# Designing a nanobody against the AmbE carrier domain

The binder covers a mostly helical, strongly basic surface on the carrier domain of AmbE, the AMB antimetabolite synthetase of *Pseudomonas aeruginosa*. Several arginines ring a smaller greasy patch, and a few acidic residues sit among them. The binder is a nanobody, a single antibody domain that reaches its target through three loops, CDR1, CDR2 and CDR3. Both chains are numbered sequentially from their first residue.

Target sequence: AEDSVELRRVLKVLSRVLGRPLAADQGFASAGGHSLLGVQAIAELRRLTGRQLSLGLLQGDPDAREVVRRCHAAD

Starting binder sequence: QVQLVESGGGSAQPGGSLRLSCAVSGSIQSIINVGWFRQAPGKQRELVARIYVLLGATNYADSVKGRFTISRDNGWNTVYLQSNSLKPEDSAVYYCNVDSEDSTTIDEYDYWGQGTQVTVSS

Predicted structure:
């Protein structure tokens, strides 16, 4: 019931989309995540969470911890 | 590997209740969602309810909203479908389904139970 499972899964998605490991405090865009990769990441996160995540989910270069928070807030 | 064992099916009167259980074994880190599907004779299998491991979202078919509740224990060892206010239209074989992914390859896997019959008299 710890958020570490959530963080781990989000990191895995983002790293997979980027093609390289992403540190939990490293921003998606800063790690090379451009808009096409962002769309791919959002699609994967929608599949994993069942939530209607907006296409703006990754605005502002969030790291994985911030992405988890945004997924919780979605709706 | 994920393994599924279903129980709790049987007969009910209209307005009655049944609680279906799905014992789930396997790594929780690999499971995306657990769901209940049903299939009546001559019909396609349809989603009844689904619960997501990541963040706990639930989805229900419109035909069961307000009557059925999907839930799980704290360890995700068992997922339940509490089926209240049963109608003859709810008669079907109910299947537990797990959607999972391999953490390395991202390959997705579906696992299905053998099904449990629910029969609501008309």
């Amino acid at each position: 019931a710890e958020d570490s499972v959530e963080l781990r899964r989000v990191l895995k998605v983002l790293s997979r989309v980027l093609g390289r490991p992403l540190a939990a405090d490293q921003g998606f865009a800063s790690a090379g995540g451009h808009s096409l990769l962002g769309v791919q990441a959002i699609a994967e996160l929608r599949r994993l969470t069942g939530r209607q995540l907006s296409l703006g989910l990754l605005q502002g270069d969030p790291d994985a911890r911030e992405v988890v928070r945004r997924c919780h807030a979605a709706d | 590997q994920v393994q599924l064992v279903e129980s709790g099916g049987g007969s009910a009167q209209p307005g009655g209740s049944l609680r279906l259980s799905c014992a789930v074994s396997g790594s929780i880190q690999s499971i995306i969602n657990v769901g209940w599907f049903r299939q009546a004779p001559g019909k396609q299998r349809e989603l009844v309810a689904r619960i997501y491991v990541l963040l706990g979202a639930t989805n229900y078919a419109d035909s069961v909203k307000g009557r059925f509740t999907i839930s799980r224990d704290n360890g995700w060892n068992t997922v339940y479908l509490q089926s209240n206010s049963l109608k003859p239209e709810d008669s079907a074989v109910y299947y537990c389904n797990v959607d999972s992914e391999d953490s390395t390859t991202i390959d997705e896997y579906d696992y299905w139970g053998q099904g449990t019959q629910v029969t609501v008299s008309s």

Structures and outcomes alike are computed, not measured, so every statement about binding is a prediction.

In the starting template, CDR2 covers the greasy patch. Binder L54 packs against target E6 and T49, while binder L55 reaches E6, T49, R51, C71 and H72, and its backbone hydrogen-bonds to R51. Binder Y52 lies on T49 and G50. In CDR1, binder I32 rests on R47 and L48, and the backbone of I31 hydrogen-bonds to R9. CDR3 brings charge: binder E101 forms salt bridges with target R16 and R47, though it sits near the like-charged E44, and binder E108 pairs with R47. Binder S103 hydrogen-bonds to K12, and I106 packs on R16.

## E101→I

This substitution replaces the CDR3 glutamate that bridges target R16 and R47 with a greasy isoleucine of moderate size.

According to the structural model, E101→I decreases binding to the target. The model cannot place I101 reliably, so its new contacts are unknown. A likely reason is the lost charge: isoleucine cannot form a salt bridge with either arginine. The template keeps E101.

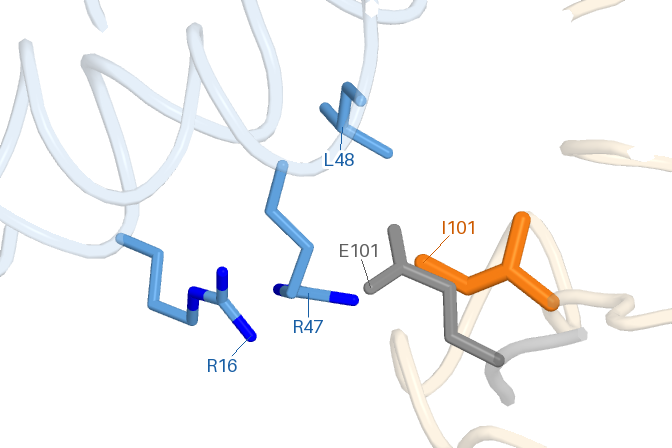
Close-up of E101→I, with the old side chain in gray, the new one in orange and target residues R16, R47 and L48 in blue. Dashes in these pictures mark polar contacts in a single prediction; a bond that most other predictions lack is treated as absent in the text.

## S30→N, A57→S and I106→G

Three loops change together. In the template, binder S30 (CDR1) only grazes target R9, A57 (CDR2) has a similarly light contact with T49, and I106 (CDR3) packs on R16.

Modeling suggests that, upon S30→N, A57→S and I106→G, the binder gains a large amount of affinity for the target. S57 now hydrogen-bonds to the backbone of T49 and to R51. N30 has no lasting contact, G106 touches R16 and R47 only lightly, and the backbone of S103 gains a hydrogen bond to R16. The serine's hydroxyl, which alanine lacks, probably helps, but the three substitutions are not separated, so none can claim the gain. All three carry forward into the template.

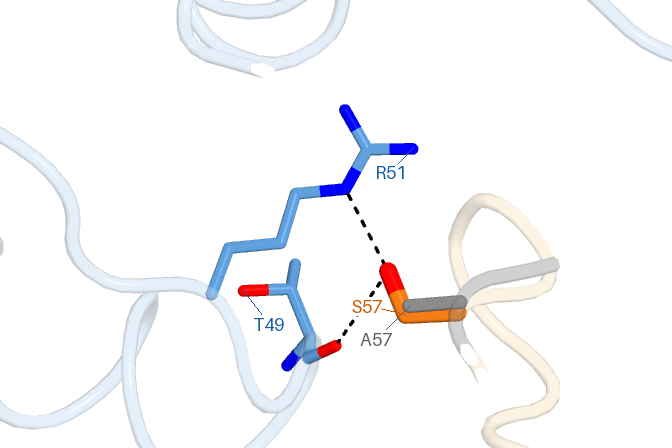
Close-up of A57→S beside target residues T49 and R51.

## E101→N

Position 101 changes again, now in the new template, where E101 still bridges target R16 and R47 close to E44. Asparagine is polar but shorter and uncharged.

The E101→N variant is predicted to bind the target worse. N101 holds no steady contact with the target. Polarity alone appears not to replace the negative charge among these arginines. E101 stays in the template.

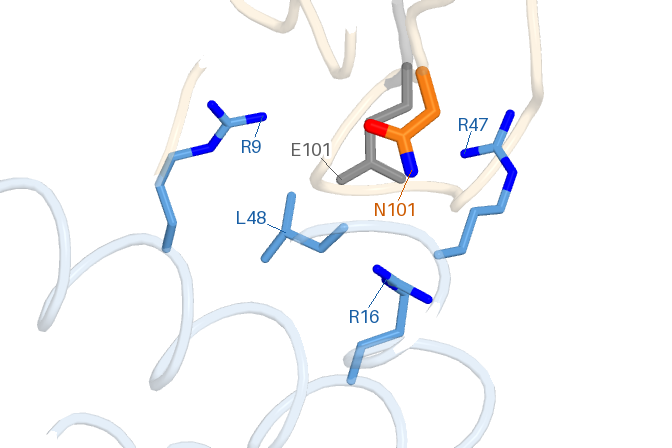
Close-up of E101→N near target residues R9, R16, R47 and L48.

## I32→D and E101→Q

This variant pairs a CDR1 substitution with a CDR3 one. Binder I32 packs on target L48, and E101 makes its salt bridges to R16 and R47. Aspartate puts a charge where the greasy side chain was; glutamine keeps roughly the size of glutamate but loses its charge.

Carrying I32→D and E101→Q, the binder is probably a much weaker binder than the running best. Neither new side chain has a dependable modelled position. Placing a charge against leucine and removing one beside arginines could both hurt, but the pair does not show how much each contributes. Neither is kept.

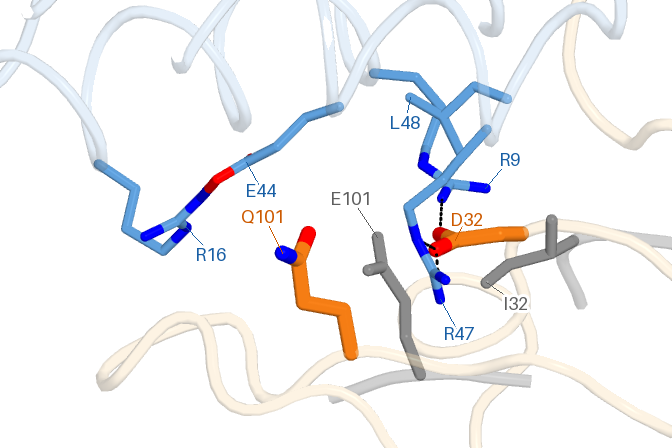
Close-up of I32→D and E101→Q, with target residues R9, R16, E44, R47 and L48.

## E101→Y

Here the glutamate that bridges target R16 and R47 gives way to tyrosine, a large aromatic residue with a polar tip.

E101→Y is expected to weaken binding greatly. The position of Y101 is too uncertain to assign it contacts. As with isoleucine and asparagine at this position, the negative charge is gone, which is the likeliest common cause; tyrosine's bulk may add to the problem. The template is unchanged.

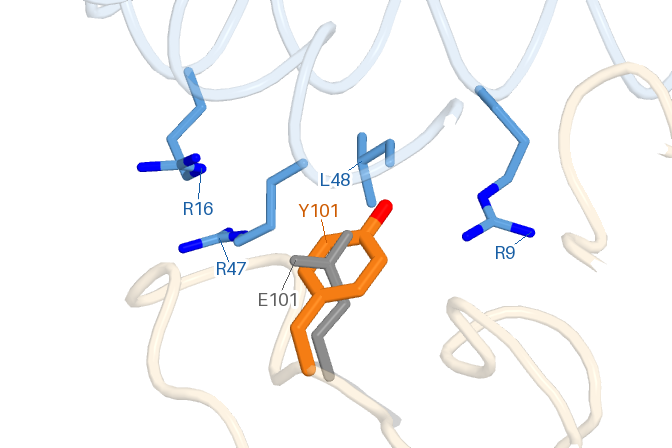
Close-up of E101→Y near target residues R9, R16, R47 and L48.

## I32→V and S103→A

Valine trims the CDR1 side chain that packs on target L48. Alanine removes the hydroxyl of binder S103, whose side chain hydrogen-bonds to K12 while its backbone hydrogen-bonds to R16.

As a result of I32→V and S103→A, predicted affinity decreases. V32 still packs on L48 and also meets R47, and the backbone of A103 keeps its bond to R16. The bond to K12 disappears, as alanine has no hydroxyl to make it. Binder L54 also loses its packing on T49, while D99 gains a salt bridge with R47. The loss at K12 may matter, but the two substitutions cannot be judged apart. Both are dropped.

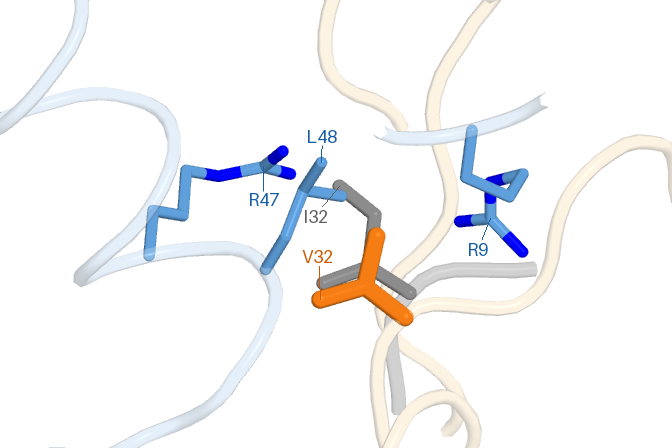
Close-up of I32→V near target residues R9, R47 and L48.

## I32→F

Position 32 is now tried alone. The template's isoleucine packs on target L48; phenylalanine is also greasy, but larger and aromatic.

According to the structural model, I32→F greatly decreases binding to the target. F32 cannot be placed with confidence. Since the greasy character is preserved, the added size is a plausible cause, though no contacts are available to confirm it. I32 remains.

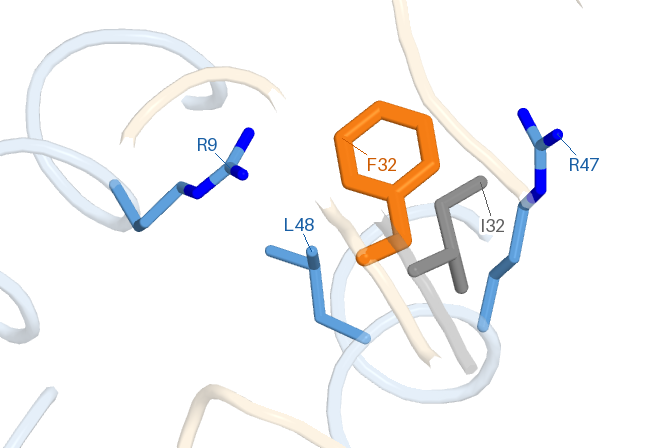
Close-up of I32→F near target residues R9, R47 and L48.

## L55→G

Binder L55 sits in CDR2 with its side chain against target E6, T49, R51, C71 and H72, and its backbone hydrogen-bonds to R51. Glycine removes that side chain entirely.

Modeling suggests that, upon L55→G, the binder gains a large amount of affinity for the target. The backbone of G55 now hydrogen-bonds to E6, R51 and H72. Nearby, L54 adds packing on V10 and C71 but leaves R9, N30 begins to pack on R9, and S57 loses its bond to R51. Glycine's small size probably lets the loop settle closer, exchanging side-chain packing for backbone bonds. G55 joins the template.

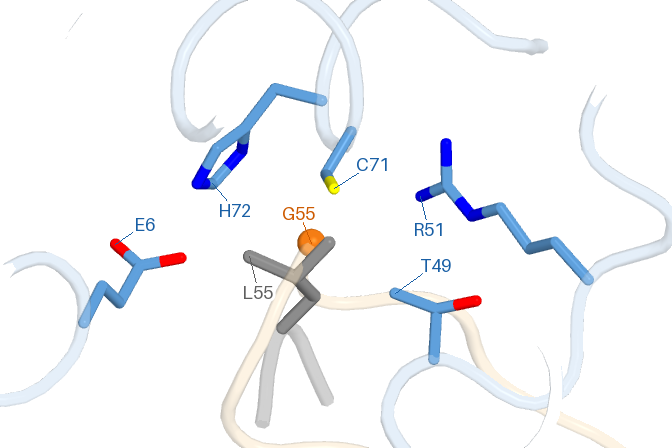
Close-up of L55→G among target residues E6, T49, R51, C71 and H72.

## Y52→H, G55→I and T104→K

Two CDR2 positions and one in CDR3 change. Binder Y52 packs on target L48, T49 and G50; G55 makes its backbone bonds to E6, R51 and H72; T104 lies at the edge, just reaching R16.

The Y52→H, G55→I and T104→K variant is predicted to bind the target much worse. None of the three new residues has a trustworthy position. Bulk returning at position 55 could disturb the backbone bonds, and a lysine near R16 adds like charge, but the variant does not isolate any of these effects. The template keeps Y52, G55 and T104.

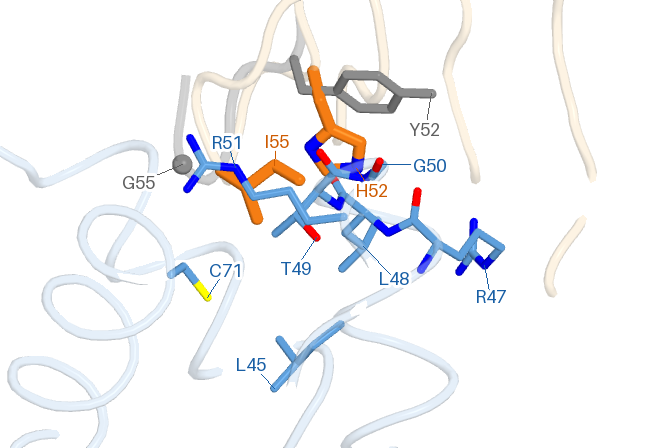
Close-up of Y52→H and G55→I, laid onto the earlier design's pose, with target residues L45, R47, L48, T49, G50, R51 and C71.

## N30→H, Y52→H and G56→L

Binder N30 packs on target R9 and hydrogen-bonds to it through its backbone. Y52 covers L48, T49 and G50, and G56 lies lightly against R51 and H72. Histidine replaces the first two, and leucine adds bulk at the third.

Carrying N30→H, Y52→H and G56→L, the binder is probably a much weaker binder than the running best. The model again leaves all three new residues without a reliable position. Histidine is smaller than tyrosine and may cover the patch less well, but this cannot be separated from the other changes. None is retained.

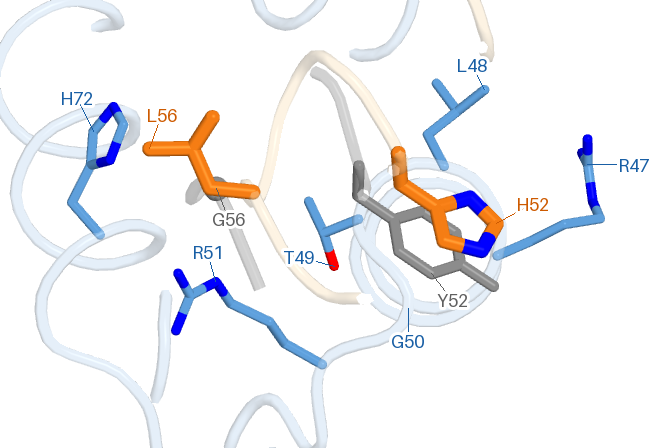
Close-up of Y52→H and G56→L near target residues R47, L48, T49, G50, R51 and H72.

## L54→F

Binder L54 is at the center of the CDR2 contact, packing on target E6, V10, L48, T49 and C71. Phenylalanine offers a larger greasy surface.

L54→F is expected to weaken binding greatly. F54 keeps all five contacts and adds H72. Around it, however, the backbone of G55 loses its bonds to R51 and H72, and N30 no longer packs on R9. I32 gains packing on R47, S57 regains its bond to R51, and D99 forms a salt bridge with R47. The larger ring probably crowds the neighboring backbone, costing more than its own contact returns. L54 stays.

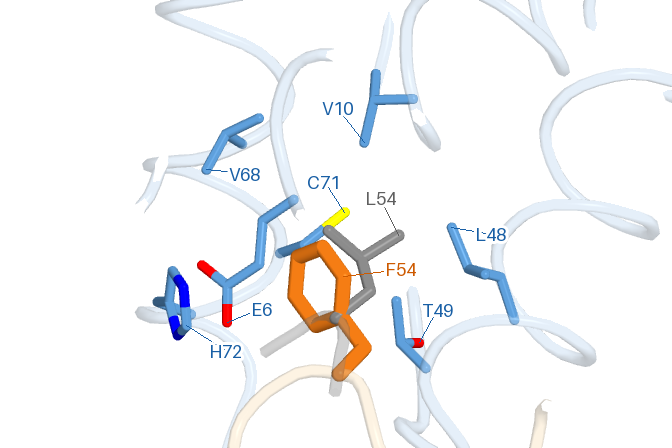
Close-up of L54→F among target residues E6, V10, L48, T49, V68, C71 and H72.

## Q29→D and D99→R

Neither binder Q29, in CDR1, nor D99, in CDR3, has a steady target contact in the template. One substitution introduces a negative charge; the other reverses a negative charge to positive.

As a result of Q29→D and D99→R, predicted affinity increases plainly. D29 packs on target R8 and forms a salt bridge with it, while R99 still has no steady contact. N30 loses its packing on R9, and L54 its packing on L48. The attraction between D29 and R8 is a likely contributor, but D99→R was not tested apart from it. Both substitutions enter the template.

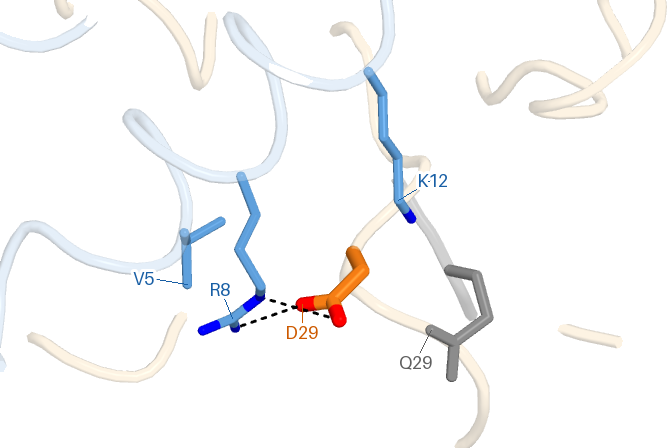
Close-up of Q29→D near target residues V5, R8 and K12.

## G106→Y

Binder G106, in CDR3, has only light contact with target R16 and R47. Tyrosine gives it a large aromatic side chain.

According to the structural model, G106→Y leaves binding to the target essentially unaffected. Y106 packs on R16, and the backbones of D29 and N30 gain hydrogen bonds to R9, but the backbone of S103 loses its bond to R16. These gains and losses may offset one another. The template keeps glycine.

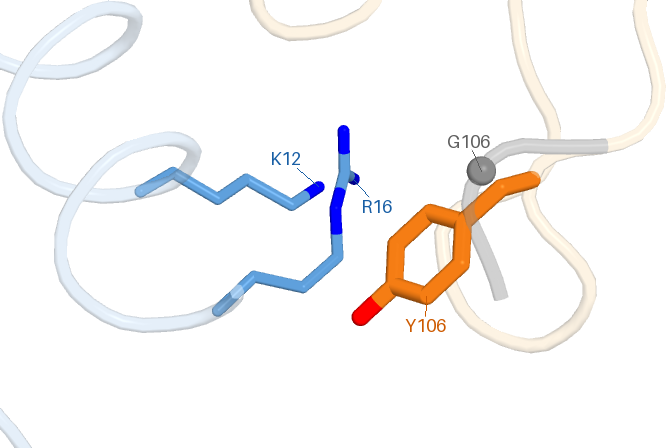
Close-up of G106→Y near target residues K12 and R16.

## I32→L

Binder I32 packs on target L48. Leucine has the same size and greasy character in a different shape.

Modeling suggests that, upon I32→L, the binder roughly retains its affinity for the target. L32 touches R9, R47 and L48 only lightly. V53 takes up packing on R9 and L48, and the backbone of I31 bonds to R9; in exchange, G55 loses its backbone bond to H72, and E101 and E108 lose packing on R9 and R47, respectively. The close match in size and greasiness probably explains the tolerance. Isoleucine remains.

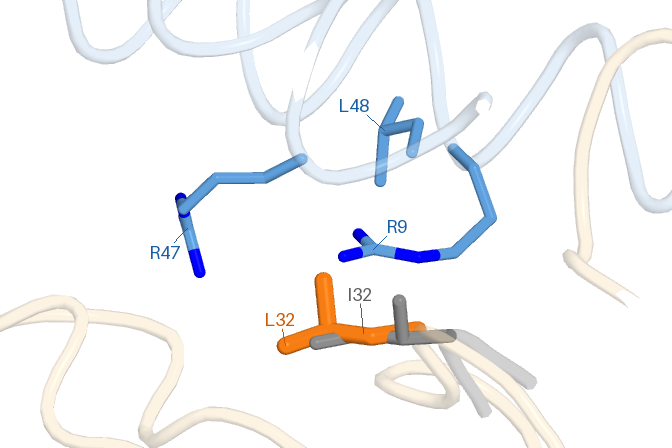
Close-up of I32→L near target residues R9, R47 and L48.

## T104→I

Binder T104, in CDR3, makes only a marginal contact with target R16. Isoleucine exchanges its hydroxyl for more greasy surface.

The T104→I variant is predicted to bind the target about as well. I104 has the same slight contact with R16, which suggests that this position lies too far out to matter much. The template keeps threonine.

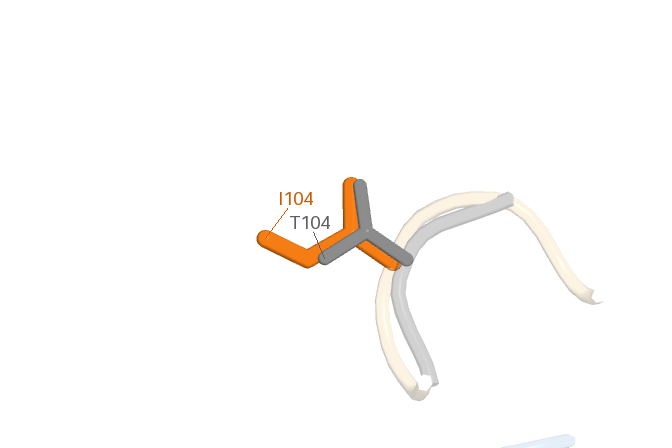
Close-up of T104→I, where no target residue is near enough to be drawn.

## G106→P

Position 106 changes from glycine, lightly touching target R16 and R47, to the more rigid proline.

Carrying G106→P, the binder is probably little different from the running best. P106 packs on R16, and the backbone of N30 gains a bond to R9, but the S103 backbone bond to R16 and the E108 packing on R47 are lost. As with tyrosine, added contact at 106 seems to be offset elsewhere. Glycine stays.

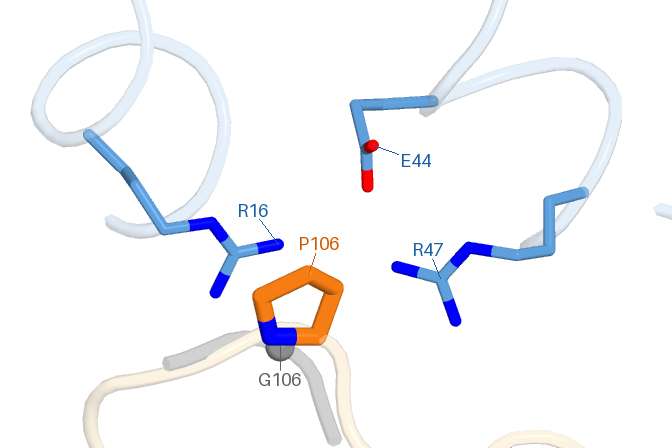
Close-up of G106→P near target residues R16, E44 and R47.

## The best design

The overall best is the template carrying Q29→D, S30→N, L55→G, A57→S, D99→R and I106→G. It is predicted to bind far better than the starting design, and its modelled interface is confident.

Final binder sequence: QVQLVESGGGSAQPGGSLRLSCAVSGSIDNIINVGWFRQAPGKQRELVARIYVLGGSTNYADSVKGRFTISRDNGWNTVYLQSNSLKPEDSAVYYCNVRSEDSTTGDEYDYWGQGTQVTVSS

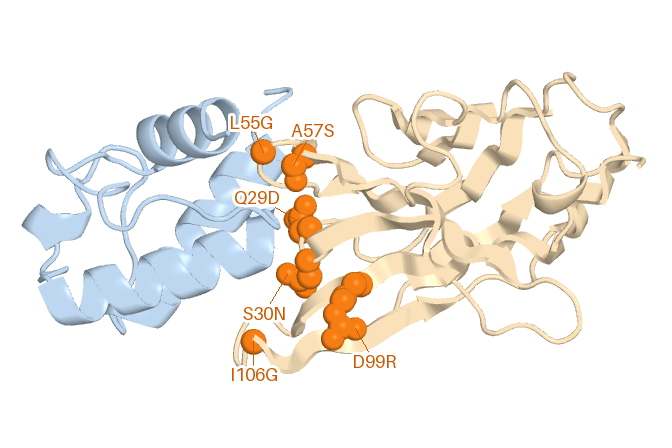
The whole final complex, with the target in pale blue, the binder in pale orange and the side chains that differ from the start shown as orange spheres.

## What this target wants from a binder

The predictions favor negative charge facing the target's arginines. Binder E101 is the clearest case: in the final model it bridges R9, R16 and R47, and every neutral replacement tried alone is predicted to weaken binding. E108 pairs with R47 but was never varied. D29 adds a bridge to R8, though its benefit is not separated from that of D99→R.

Over the greasy patch, the predictions favor side chains of fitted size rather than maximum size. At position 32, isoleucine and leucine look interchangeable, while phenylalanine is strongly disfavored; valine and aspartate were tried only alongside other changes. L54 should stay leucine, since phenylalanine gains a contact but is predicted to cost much more. Y52 spans L48, T49 and G50 and is worth keeping, although histidine there was never tested alone.

Position 55 favors glycine over leucine, with backbone bonds to E6, R51 and H72 in place of side-chain packing. S57 suits the edge of the patch through its bond to the backbone of T49, but its share of the gain is unproven. Positions 104 and 106 tolerate the single changes tried, so they offer room for other needs more than a route to affinity.

What to avoid is neutralizing E101, putting aromatic bulk at 32 or 54, and judging a substitution by its own new contacts without checking what its neighbors lose.